# Editing a minibinder against a bacterial thioesterase-like protein

The target is a bacterial fluoroacetyl-CoA-specific thioesterase-like domain-containing protein.

Target sequence: MSEALIGLSASTTQTVSEAMLAKNVGSGTVAVFATPELILLLEKTAVAALDGKLEPGATTVGSGLDVSHLAATPVGMQVECRAEVTAVEGRKVVFKVTADDAKEPIAEGTHTRFIVDAGKFQTRADAKMDTG

Starting binder sequence: GEEEAEAEAGGARLRLRPESNGGRPPQRAFLQFEPSSDDDEEILEQMQAAYALLVAKYNSMSPANKAVALALLEFMKRDVEELEAFVKANQ

Here is the predicted structure of the unmutated complex.
Amino acid sequence: MSEALIGLSASTTQTVSEAMLAKNVGSGTVAVFATPELILLLEKTAVAALDGKLEPGATTVGSGLDVSHLAATPVGMQVECRAEVTAVEGRKVVFKVTADDAKEPIAEGTHTRFIVDAGKFQTRADAKMDTG
Amino acid sequence: GEEEAEAEAGGARLRLRPESNGGRPPQRAFLQFEPSSDDDEEILEQMQAAYALLVAKYNSMSPANKAVALALLEFMKRDVEELEAFVKANQ
């Protein structure tokens, strides 16, 4: 499972709306694509990269994000977010994340998610009993 | 140099760029939480504790830092709720 996830990817496209501007989400006073909106899109893209790829009974939870928002994007311009699994360390899945607008790169960084598995919890309980 | 707003709780760190840019890039957002268990219930407890402490730190942040922190906290909150439901369904 773990190494099989490396290379999984997804992309998401979003046109910047008025509601997503820094002045309108409260993250600033300027009329540009807000950093918190960009962060939400990047995480959503990473979740999409794993959709349907985990073992039955498994999901992930976000455990880290380190993103630089590099450039301003005006309302009406399209943003493309990308996420790719670059490493798996036990239950930890590491993504490279990027975003571009129509003119230039606007974000780069990493995101991490931890795999959680209901089956693992049940197997641990069963292991306690199997020495009888 | 320029110090970012920083909060640390339960093995979690939140670091944000100060509001001096008026919300204009460049900006950096950093959140890190490192679960220390293979037990899903213990991971849930650690996430819940980290979330509660970071919410407490959030209340003292500047408005610009609050908005970025809120985006990170909203995803952490949703992941906590999803994990709660997941664990409960398997008890």

All structures and binding effects described here are computed rather than measured.

## D40->P

Should D40->P be avoided? No, it boosts predicted binding. The aspartate, in the binder's first helix, forms a salt bridge with target R91, touches V116 and hydrogen-bonds to the D117 backbone. Proline gives up the polar links and rests against target V116, K120 and F121. Its nonpolar ring plausibly suits this partly greasy patch. This variant becomes the parent, the design that later edits build on.

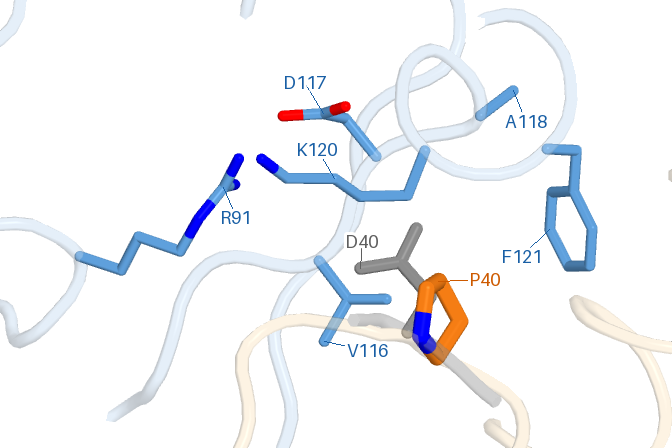
D40->P near target R91, V116, K120 and F121, with the old side chain gray, the new one orange and target residues blue. The close-ups each come from a single predicted structure, whose polar contacts are dashed; the text counts only contacts that most of the models share.

## P26->M

Would the P26->M variant lose its grip on the target? No, its modelled grip stays about the same. The loop proline only grazes target H69 and L70, whereas methionine lies along H69 through A72 and makes a backbone hydrogen bond with H69. Neighboring binder P25 loses touch with target H69 and A71, however, so the gains may be offset. The parent stays.

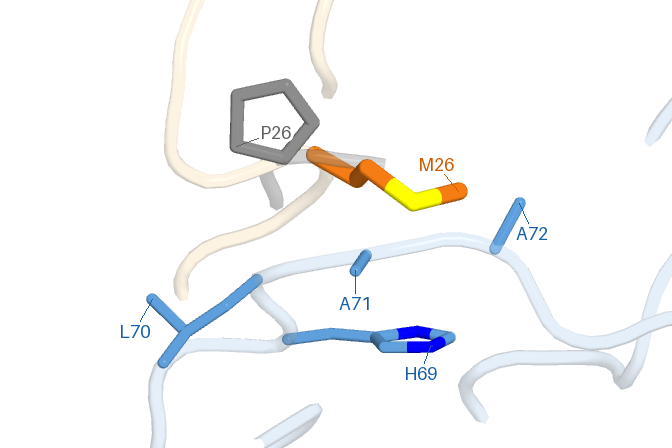
P26->M beside target H69, L70, A71 and A72.

## L31->P

Would you keep the L31->P variant or drop it? Drop it; predicted binding suffers badly. Binder L31 sits in a strand and pairs its backbone with that of target L65. With proline, that hydrogen bond disappears, only a faint contact with target S63 remains, and the binder shifts position. Proline has no amide hydrogen to donate and fits strands poorly, which probably disrupts the pairing.

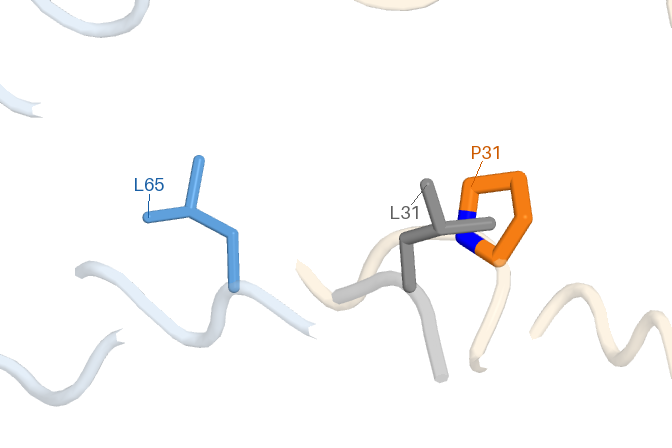
L31->P beside target L65.

## A29->L

Is binding preserved in the A29->L variant? It is predicted to be preserved and improved. This strand position keeps its backbone hydrogen bond with target V67, and the longer side chain now reaches target T35. Leucine likely fills space that alanine leaves empty. Elsewhere, binder F75 gains contact with target G64, and binder R78 with target L40. The edit is carried forward.

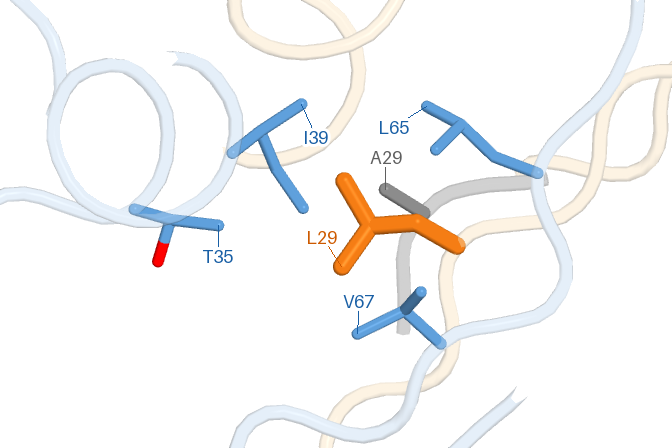
A29->L among target T35, I39, L65 and V67.

## F86->L

If we introduce F86->L, does binding go down? Yes, computed binding drops sharply. From the binder's second helix, phenylalanine spreads across target T59, V116, D117, A118 and F121. Leucine reaches only A118. Lost packing may contribute, though the contacts alone don't establish why the penalty is so large. The parent keeps F86.

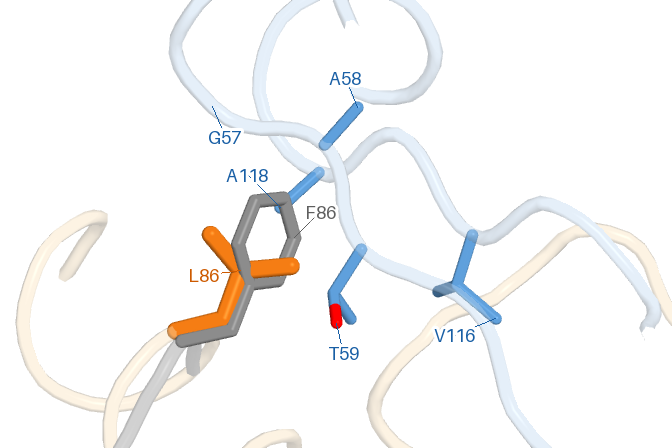
F86->L near target T59, V116 and A118, with the old binder laid onto the new pose.

## R28->K/D79->N

Does R28->K/D79->N reduce how well the binder holds on? No, the predicted hold becomes firmer. On the strand, lysine keeps arginine's salt bridge with target D66. In the second helix, binder D79 has a salt bridge with target R113 but also lies close to the negatively charged target E43.

Neutral asparagine gives up that bridge, hydrogen-bonds to E43 and retains the bond to the target's G62 backbone. Relief of charge repulsion is a reasonable explanation, but neither edit is tested alone, so the credit belongs to the pair. Both enter the parent.

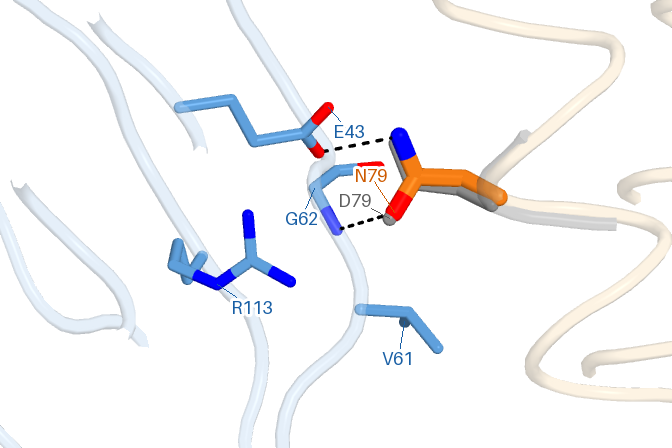
D79->N among target E43, V61, G62 and R113.

## F30->I

Is F30->I an edit to avoid? Not necessarily; it is predicted to be neutral. Both side chains lean from the binder's strand against target D66, which suggests that this contact has no special need for an aromatic ring. The parent is unchanged.

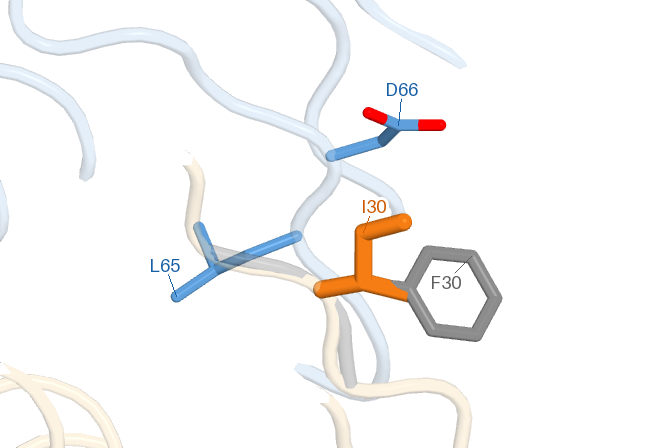
F30->I beside target L65 and D66.

## F86->V

Would F86->V loosen the binder's grip? No, the expected grip is about the same. Valine keeps phenylalanine's contact with target T59 but loses V116, D117 and A118.

This is surprising after leucine, and it rules out a simple requirement for bulk. Valine touches T59 where leucine does not, but the parent has also changed between the two variants, so the cause remains uncertain. F86 stays.

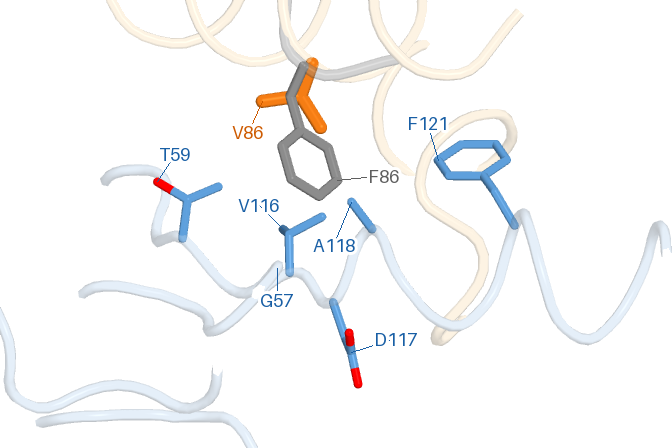
F86->V near target T59, V116, D117 and A118.

## N79->T

Is the N79->T variant one to keep or to drop? Either would do; predicted binding hardly shifts. Threonine loses asparagine's hydrogen bond to target E43, keeps the one to the G62 backbone and adds contact with V61. Binder E82 also gains a salt bridge with target R113. The E43 bond therefore seems replaceable, with either small, uncharged polar residue serving. The parent retains N79.

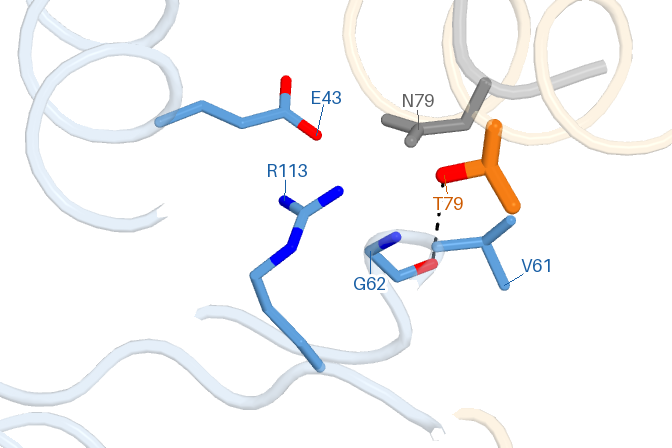
N79->T among target E43, V61, G62 and R113.

## R24->E

Does the R24->E variant preserve binding? Yes, modelled binding is essentially preserved. Arginine in this binder loop just brushes target V30, and glutamate settles against it more fully. Neither forms a salt bridge here, which may be why reversing the charge matters little. The edit is not carried forward.

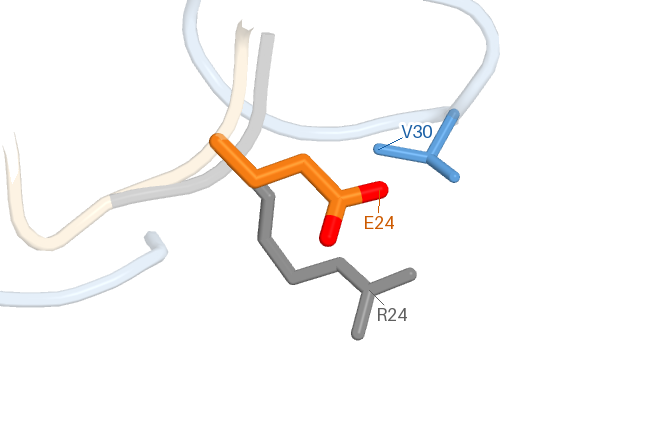
R24->E beside target V30.

## E74->K

Does binding fall with E74->K? No, it holds steady in the prediction. Glutamate on the second helix skims target P36, and lysine skims both V25 and P36. Such glancing contacts with nonpolar residues probably give neither charge an advantage. The parent keeps E74.

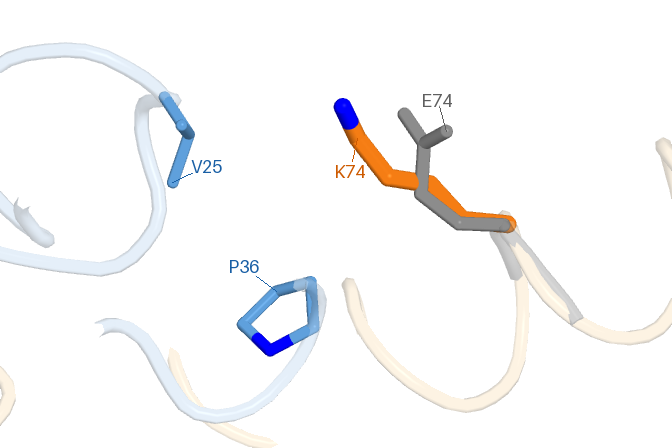
E74->K near target V25 and P36.

## F30->K

Does F30->K weaken the hold on the target? No, the computed hold is unaffected. Lysine lies against target D66 as phenylalanine does, forming no salt bridge despite its opposite charge. Together with the isoleucine result, this suggests a tolerant position. The parent stays as it is.

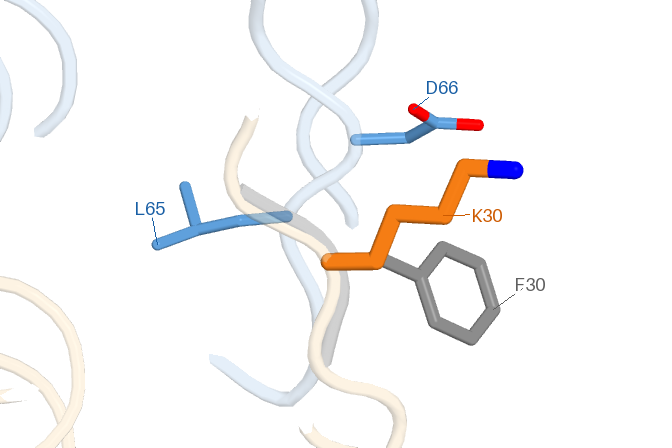
F30->K beside target L65 and D66.

## E41->D

Should we steer clear of E41->D? Not necessarily; its predicted effect is neutral. The shorter acid in the first helix still touches target F121 but loses glutamate's salt bridge with R124. Binder D39 meanwhile gains a hydrogen bond to the target's Q122 backbone. That may compensate, or the bridge may be worth little. E41 remains.

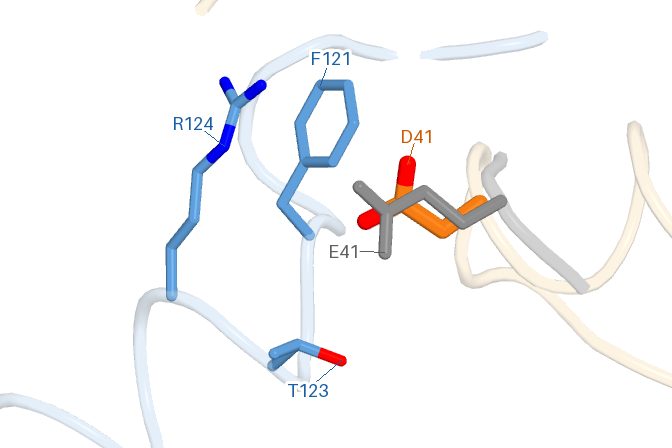
E41->D near target F121, T123 and R124.

## P25->A/F75->I

If the P25->A/F75->I variant were made, would it lose grip? Yes, its grip is expected to loosen. Binder P25 nestles against target H69 through A72, while alanine makes no lasting contact there. In the second helix, binder F75 touches target E43, G62 through L65, and H111, while isoleucine meets only I39. Both edits strip away packing, so either could be responsible. Neither is kept.

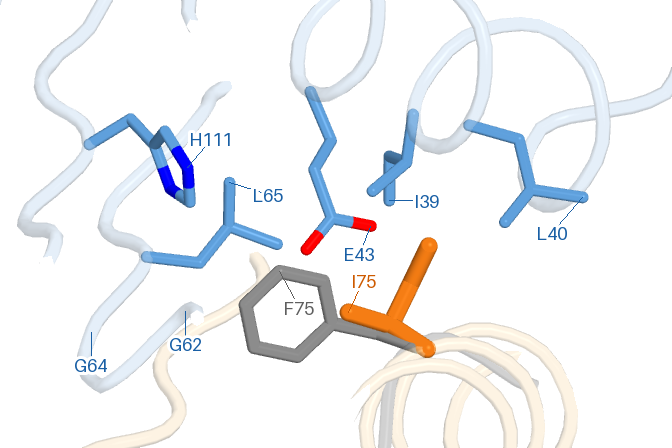
F75->I among target I39, E43, G62, G64, L65 and H111.

## F75->R

Would you keep F75->R or drop it? Drop it; modelled binding suffers. Arginine touches target I39 and forms a salt bridge with E43, but abandons the ring's contacts with G62 through L65 and H111. Binder K28 and D38 also lose their salt bridges to the target. The new charge pair apparently cannot replace a flat ring lying against this glycine-rich strand.

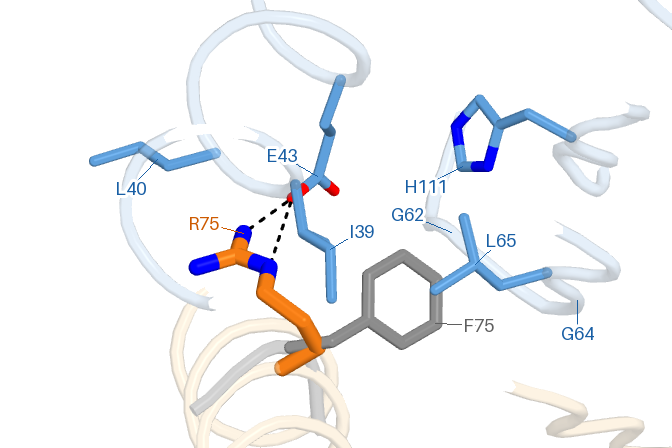
F75->R among target I39, E43, G62, G64, L65 and H111.

## P18->V

Is binding preserved with P18->V? Yes, and it is predicted to improve. Neither residue makes a stable target contact from this spot in the binder's second strand. Elsewhere, binder K28 trades its salt bridge with target D66 for contact with S68, and binder E34 loses its bridge with target K92.

These contacts don't explain the gain. Valine suits strands much better than proline, so it may support the binder's own fold. The edit is kept.

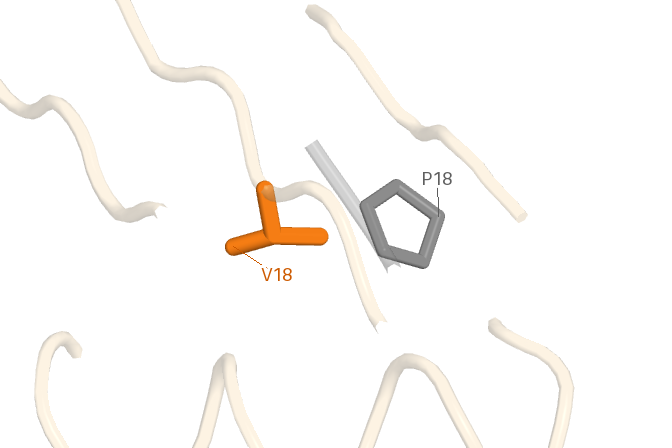
P18->V with the old binder laid onto the new pose and no target residue close enough to draw.

## The resulting design

The best design combines P18->V/R28->K/A29->L/D40->P/D79->N. Its predicted binding is far better than the starting binder's, and its interface is modelled with confidence.

Final binder sequence: GEEEAEAEAGGARLRLRVESNGGRPPQKLFLQFEPSSDDPEEILEQMQAAYALLVAKYNSMSPANKAVALALLEFMKRNVEELEAFVKANQ

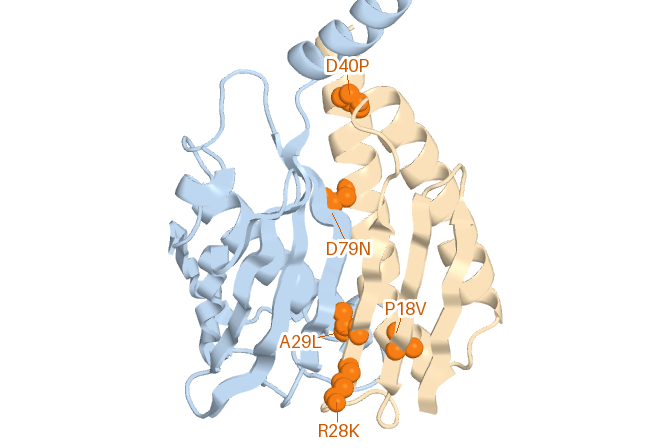
The whole final complex, with the target pale blue, the binder pale orange and side chains that differ from the start as orange spheres.

## What this target wants from a binder

The predictions favor a binder strand whose positions 27, 29, 31 and 33 pair backbone to backbone with target H69, V67, L65 and S63. Along it, leucine is preferred to alanine at 29, where it ends up against target T35 and I39. Position 30 accepts aromatic, branched or positively charged side chains.

On the binder's second helix, they favor phenylalanine at 75, against target G62 through L65 and H111. At 79, near target E43, uncharged asparagine or threonine serves, though the gain over aspartate is seen only alongside K28. Position 86, near target T59, works with phenylalanine or valine. In the first helix, proline is preferred to aspartate at 40, beside target F121, and away from the interface valine is preferred to proline at 18.

The predictions argue against proline at binder position 31, leucine at 86, arginine at 75 and the P25->A/F75->I pair. Reversing charge at 24 or 74 offers little. Overall, they favor intact strand pairing and well-fitted packing over additional salt bridges.